The target is the ribonuclease VapC from Emticicia: MVLLDTNVIIGYIRKDVSCPPERFISIITVGELKAFSIKSKWGAEKRLRLNKYLQTLQVLDIDEKISDIYAEIDAFSQGLHPEKKLTISSRNMGKNDLWIAATAYFFDIPLQTTDNDFDHLTEFGLKLDKASL

The starting binder is a nanobody, numbered sequentially along its chain: QVQLVESGGGLVQPGGSLRLSCAASRSFDDDSYLGWYRQAPGKERESVASHFVTGIILYADSVKGRFTISRDNAKNTVYLQMNSLKPEDTAVYYCTTKEILEKHKSWGQGTQVTVSS

Folding the sequences together gives this model.
């Protein structure tokens, strides 16, 4: 079971390949994909691929309990958490990345990403899968 | 520190059914999910089924349509109904739970399921 980051799904769509089984996306990623398709002026073929992926992947929504994890991850990342110490340089994560990380942590599944912006969260207990397509 | 006690394991023929139970020493109110993992000899422990506090249920593809997770909050108990059992389902089955903000899972002692002809 793996949660896919936005860039990983864009890669699947561009290459027109099937996702492996047991793959999930955040509702935040759904919004990012739709915005990307509009800004990139995707034609009918890529829009149909996007719709197929959105209907076949299980979308994981956010809720109040995930917002607690969001707050913990944000405070931890900035080096401001009173109890959980970050041992490397602090950082200000993007808000969408905070939600995506909190979702993966809540469902206790690895986040598949090519982005280094999540690397410090392994100290928090986030599982990462850095494999590319 | 929650205590989890599994029961209902045993020996069964291929195509048979078993129902596992896991009794917890406390309510699940602070947990993000309740789940079942399994470990076959020489393999890593793998997720089988998870029941999240949001109502979402996740199954491993290898057990979809054959296994059903359910919970009884009044009894602090989670169940795994296993139907159409295969030799490949032979493993020690562990009950697990995780508090929303905790890094580590709590584990039961495990119950053996053996599927053999």
């Amino acid at each position: 079971m793996v949660l896919l980051d936005t860039n990983v799904i864009i890669g699947y769509i561009r290459k027109d390949v099937s996702c492996p089984p047991e793959r999930f996306i955040s509702i935040i990623t759904v919004g990012e994909l739709k915005a990307f398709s509009i800004k990139s002026k995707w034609g009918a073929e890529k829009r149909l691929r996007l719709n197929k992926y959105l209907q076949t992947l299980q979308v994981l929504d956010i809720d109040e309990k995930i917002s607690d994890i969001y707050a913990e991850i944000d405070a931890f990342s900035q080096g401001l958490h009173p109890e959980k110490k970050l041992t490397i340089s602090s950082r200000n994560m993007g808000k969408n990345d905070l939600w995506i990380a909190a979702t993966a942590y809540f469902f206790d599944i690895p986040l598949q990403t090519t982005d280094n912006d999540f690397d410090h969260l392994t100290e928090f207990g986030l599982k990462l899968d850095k494999a590319s397509l | 520190q929650v205590q989890l006690v599994e029961s209902g394991g045993g020996l069964v023929q291929p195509g048979g059914s078993l129902r596992l139970s896991c009794a917890a020493s406390r309510s699940f109110d602070d947990d993000s999910y309740l789940g079942w993992y399994r470990q076959a000899p020489g393999k890593e422990r793998e997720s089988v089924a998870s029941h999240f506090v949001t109502g979402i249920i996740l199954y491993a593809d290898s057990v979809k349509g054959r296994f059903t997770i359910s919970r009884d909050n009044a009894k602090n108990t989670v169940y795994l109904q296993m139907n159409s059992l295969k030799p490949e389902d032979t493993a020690v089955y562990y009950c697990t739970t995780k508090e929303i903000l905790e890094k580590h899972k709590s584990w039961g002692q495990g119950t053996q399921v053996t599927v053999s002809s």

All structures here are computed, and every effect on binding is a prediction from the modelled interface, not a measurement.

The first candidate, K98R/K105R in CDR3, is expected to enhance affinity over the starting design and becomes the reference. Binder K98 only rested against target D108, whereas R98 adds a salt bridge to it and also packs on target Y105 and hydrogen-bonds to its backbone. Binder R105 keeps the lysine's salt bridge to D108, still near the like-charged target K127. The new contacts point to position 98, where arginine's broad guanidinium can serve several partners, but neither replacement is tested alone.

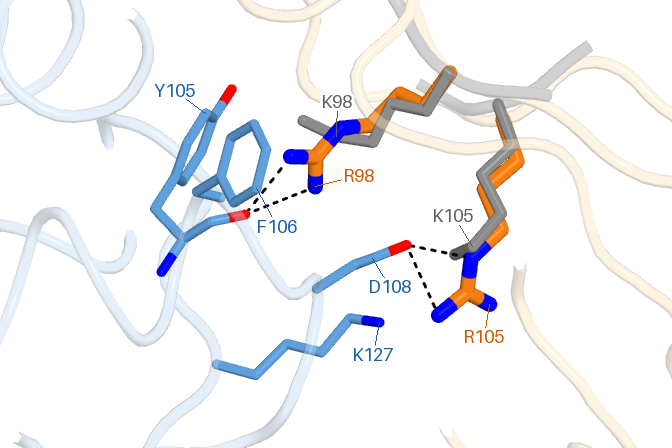
K98R/K105R near target Y105, F106, D108 and K127, with old side chains gray, new ones orange and target residues blue. Only one of the repeated predictions is pictured each time, with dashes for its possible hydrogen bonds; a bond that most other predictions lack is treated as absent in the text.

R98I/K103S is expected to reduce affinity sharply, so the reference stays. Isoleucine cannot make R98's salt bridge, and serine is much shorter than the lysine that lay against target G125. The candidate has no reliable pose, so these losses are inferred.

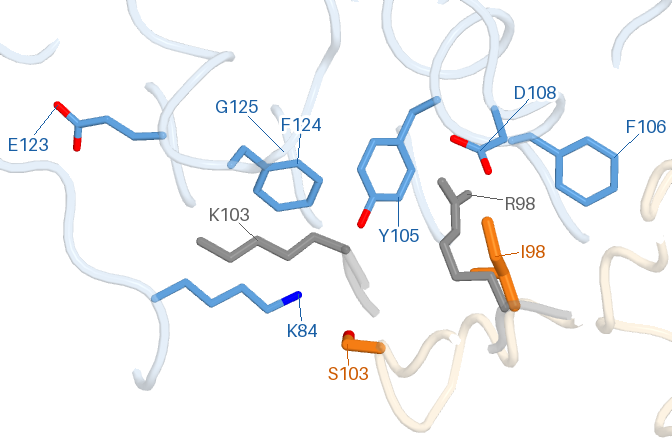
R98I/K103S laid onto the reference pose, with target residues including Y105, D108 and G125.

With I56P/I100N, predicted affinity falls steeply, and the pair is dropped. In the reference, I56 in CDR2 touches target F107, and I100 in CDR3 touches target K65 and I69. Proline constrains the backbone and asparagine offers little nonpolar surface; either could explain why no dependable pose emerges.

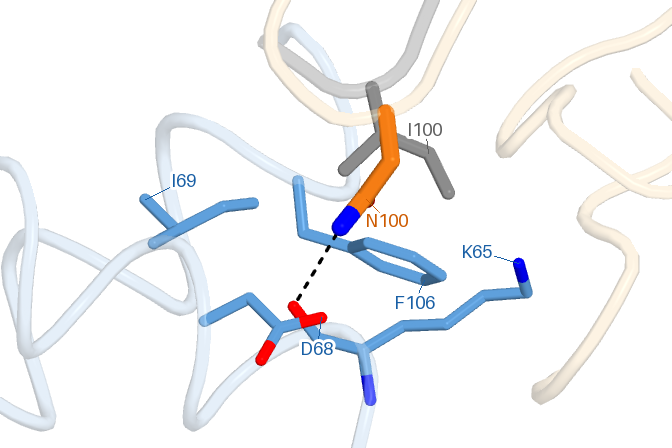
I100N near target K65, D68, I69 and F106.

S32T/E102S is expected to reduce affinity and is not kept. S32 in CDR1 sits against target F106, while E102 in CDR3 has a backbone hydrogen bond with target Y105. Both contacts look compatible with the replacements, so they do not explain the result or the uncertain pose.

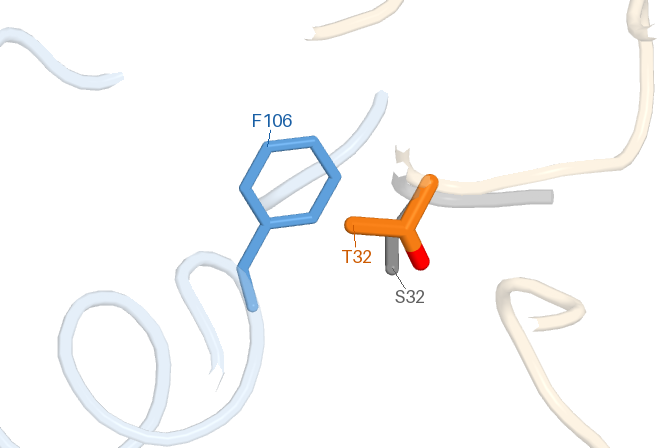
S32T beside target F106.

A large drop in affinity is predicted for Y33R/R98P, which is discarded. Y33 in CDR1 and R98 both engage target D108, by a hydrogen bond and a salt bridge respectively. Arginine at 33 might suit that acid, but proline removes the existing bridge and may distort CDR3. With no settled pose, the two effects cannot be separated.

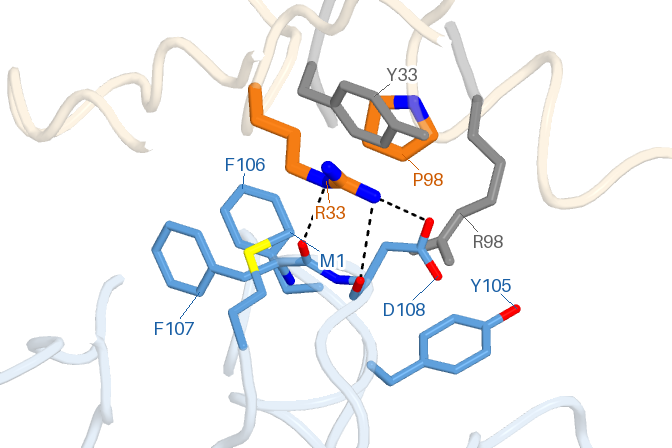
Y33R/R98P with target M1, Y105, F106, F107 and D108.

I56L/L101Y is also expected to reduce affinity greatly, leaving the reference in place. Leucine shifts the branching of the side chain against target F107. Tyrosine adds bulk in CDR3, where L101 packs on target I69 and E72 and has a backbone hydrogen bond with target K84. Poor fit at either site is plausible, though the candidate cannot be placed reliably.

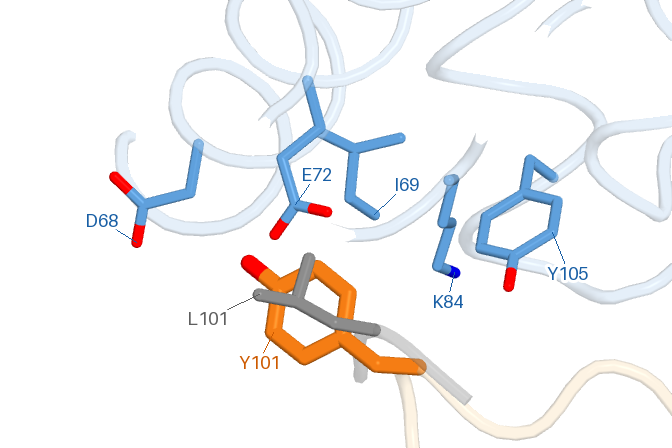
L101Y among target D68, I69, E72, K84 and Y105.

T54V in CDR2 is expected to reduce affinity substantially and is rejected. The threonine rests on target F106, and valine has nearly the same shape with a methyl in place of the hydroxyl. Packing alone does not account for the loss of a clear pose, which suggests that this position needs a polar group.

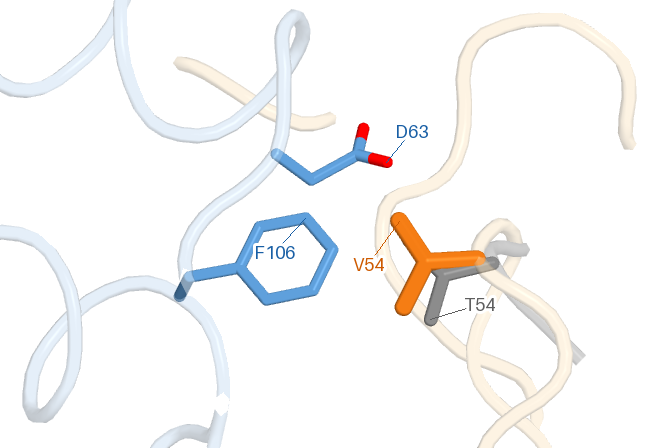
T54V near target D63 and F106.

For L101Q, expected affinity is much lower, and the reference again stands. Glutamine puts a polar amide where leucine covered target I69 and E72, and the pose becomes uncertain. Together with the tyrosine tried earlier, this suggests that a compact, nonpolar side chain fits here.

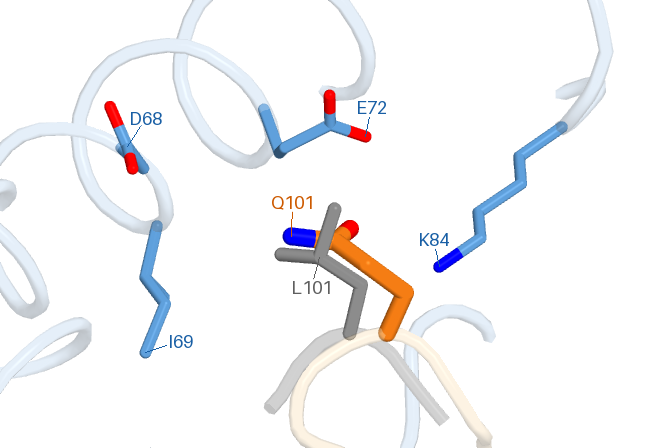
L101Q with target D68, I69, E72 and K84.

K103P is expected to reduce affinity severely and is set aside. The lysine lies along target G125. Proline lacks both its reach and a backbone NH, and may bend CDR3 away from the target, although there is no trustworthy pose to confirm this.

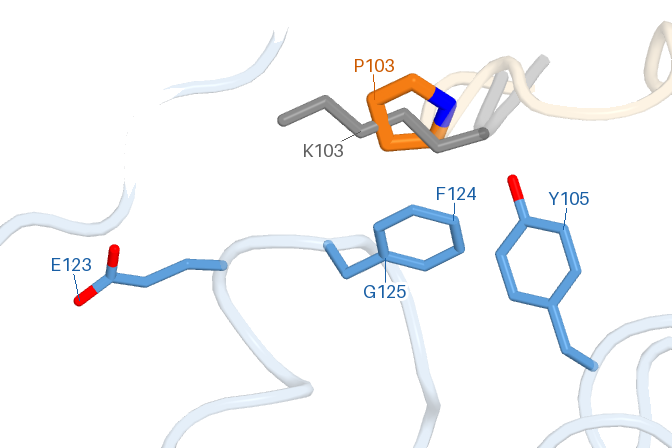
K103P near target Y105, E123, F124 and G125.

Y33N is expected to enhance affinity greatly and becomes the reference. The tyrosine packed on target D108 and hydrogen-bonded to it; the smaller asparagine bonds instead to the backbone of target F106. Other contacts shift too. Binder D31 gains a salt bridge with target K65, R98 gains a bond to the F106 backbone, and binder L58 moves from target M1 to F107. Binder S32 leaves F106, and I100 leaves target I69. Removing the ring probably lets the binder settle into a better seat.

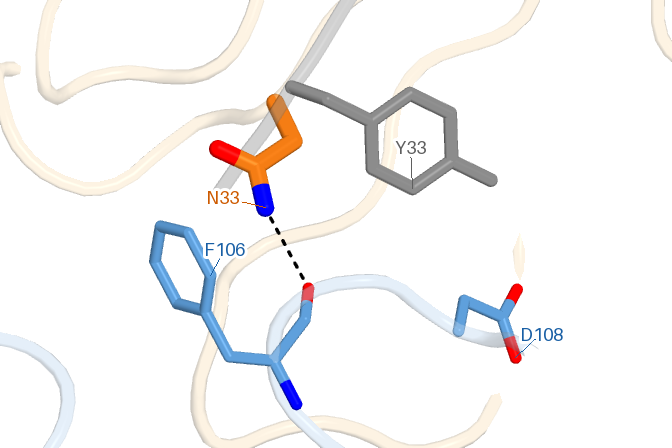
Y33N with target F106 and D108.

The next candidate, D31A/N33V, is expected to reduce affinity strongly, so D31 and N33 stay. Neither new side chain holds a lasting contact, and both the salt bridge to target K65 and the bond to the F106 backbone vanish. Binder S32, L58 and I100 slip back to their earlier partners. These CDR1 polar contacts seem to hold the new arrangement, though their separate shares are unknown.

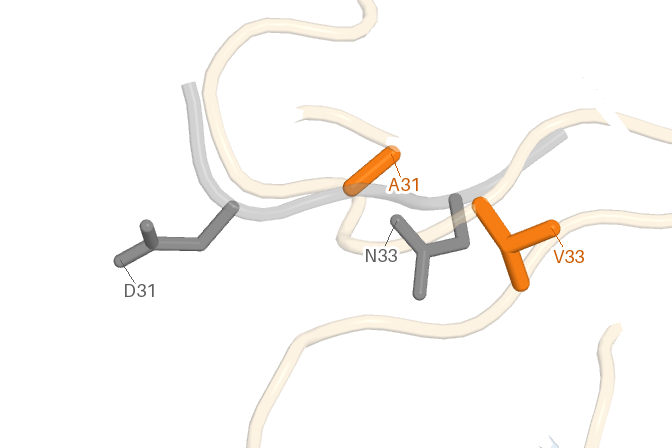
D31A/N33V, with the reference binder laid onto the new pose and no target residue close enough to draw.

D30E/I100V is expected to reduce affinity and is not carried forward. Binder residue 30, in CDR1, only grazes target K65 with either acid. I100 packed on K65 and F106, while the shorter valine keeps F106 but exchanges K65 for I69. Losing cover over the lysine may be the cost.

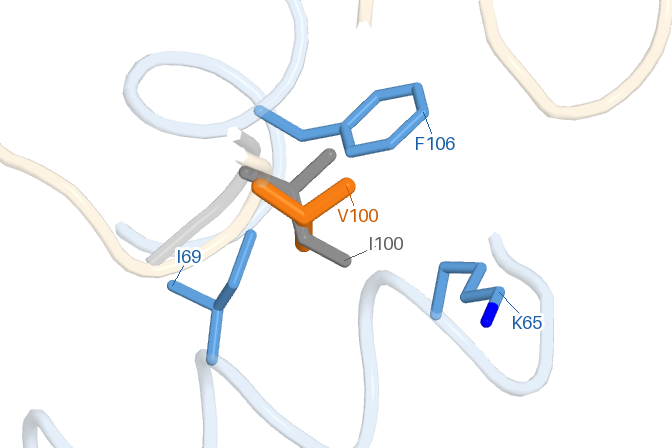
I100V with target K65, I69 and F106.

T54N is expected to enhance affinity, making it the new reference. Threonine by now touched both target K65 and F106. Asparagine keeps only F106 but adds a hydrogen bond to target D63, and binder D30 gains a backbone hydrogen bond with K65. This fits the valine result: position 54 seems to need polarity, and the longer amide can reach the acid.

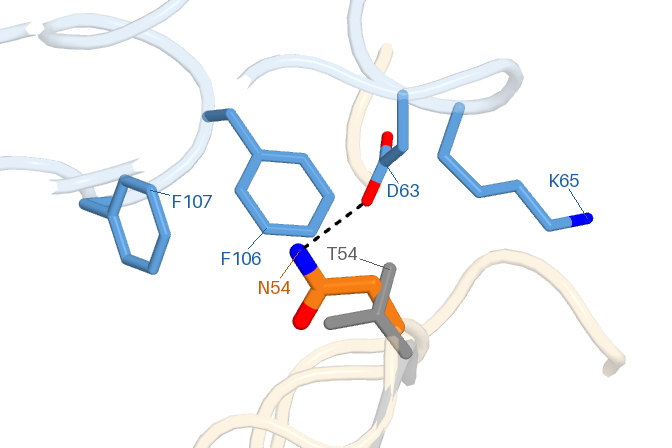
T54N near target D63, K65, F106 and F107.

F52L in CDR2 brings a large predicted loss of affinity and is abandoned. Binder F52 contacts both target F106 and F107, and with leucine no convincing pose remains. Hydrophobicity alone appears insufficient; the broad, flat ring is probably needed to span the pair.

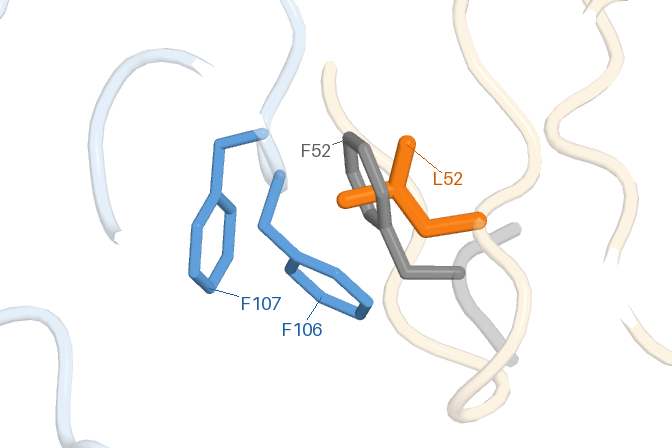
F52L against target F106 and F107.

V53A/I100Y is expected to enhance affinity and takes over as the reference. Alanine in CDR2 keeps the valine's contacts with target K65 and F106. Y100 retains the isoleucine's contacts with those same residues, adds target I69 and hydrogen-bonds to target D68, although binder L101 loses its backbone bond with K84. A large ring with a polar tip plausibly suits this mixed surface, but alanine may contribute by making room.

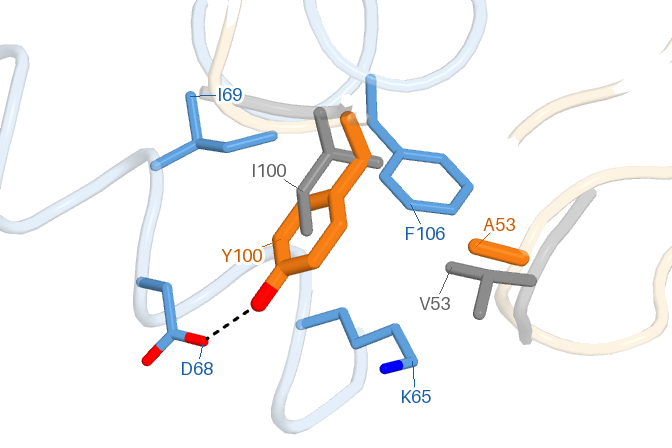
V53A/I100Y with target K65, D68, I69 and F106.

D30G/Y59M is expected to leave affinity about the same, and the reference is retained. Glycine preserves the hydrogen bond with target K65, which uses the backbone and so needs no particular side chain. Binder residue 59, in CDR2, merely brushes target M1 before and after.

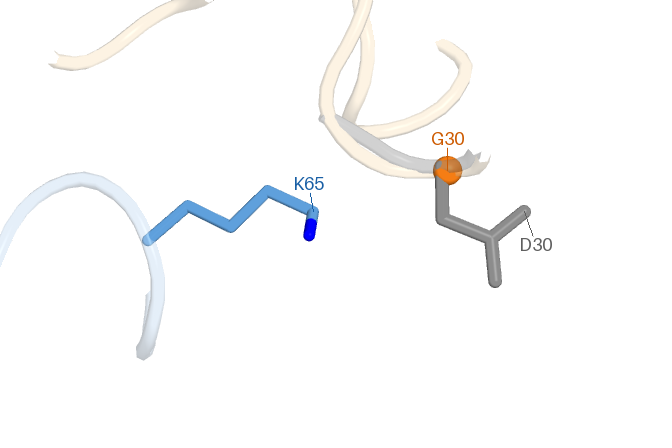
D30G beside target K65.

Little change in affinity is predicted for E102D/K103R, which is not adopted. D102 loses the glutamate's backbone bond with target Y105. R103 keeps the lysine's backbone bond with Y105 and its contact with G125, but trades packing on Y105 for a hydrogen bond to the backbone of target E123. The gains and losses may cancel.

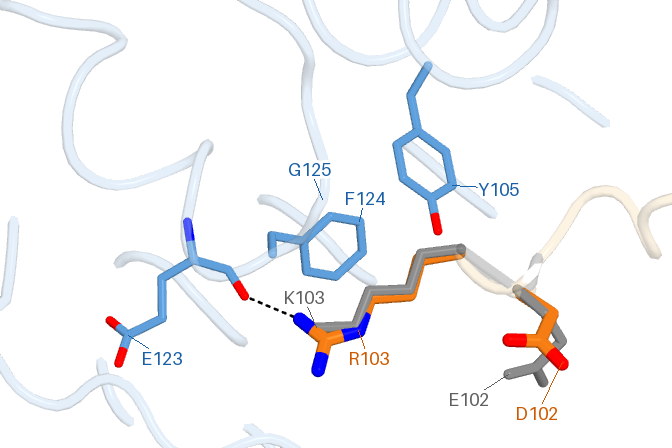
E102D/K103R near target Y105, E123, F124 and G125.

The best design overall carries Y33N/V53A/T54N/K98R/I100Y/K105R, has a confidently modelled interface, and is expected to enhance affinity greatly over the start: QVQLVESGGGLVQPGGSLRLSCAASRSFDDDSNLGWYRQAPGKERESVASHFANGIILYADSVKGRFTISRDNAKNTVYLQMNSLKPEDTAVYYCTTREYLEKHRSWGQGTQVTVSS

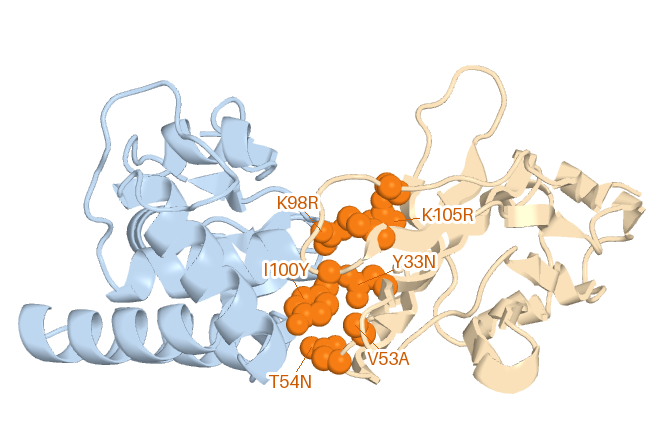
The final complex, with the target pale blue, the binder pale orange and side chains that differ from the start as orange spheres.

Against this target, the predictions favor a binder that covers F106 and F107 and places polar partners around them. Binder F52 spans those rings, supported by A53, I56 and L58. A small amide at binder position 33 bonds to the F106 backbone, and another at 54 reaches target D63. Arginine at 98 joins target D108 to the neighboring backbone, while binder R105 supplies another salt bridge to D108. Along the target helix bearing K65, D68 and I69, the favored binder residues are an acid at 31, tyrosine at 100 and leucine at 101. A long basic side chain at 103 lies against target G125, and binder positions 30 and 59 appear more tolerant.

The predictions argue against leucine at 52, valine at 54, glutamine at 101 and proline at 103. On weaker evidence from paired replacements, they also discourage removing the arginine at 98, shrinking residue 100, or stripping the polar groups from 31 and 33.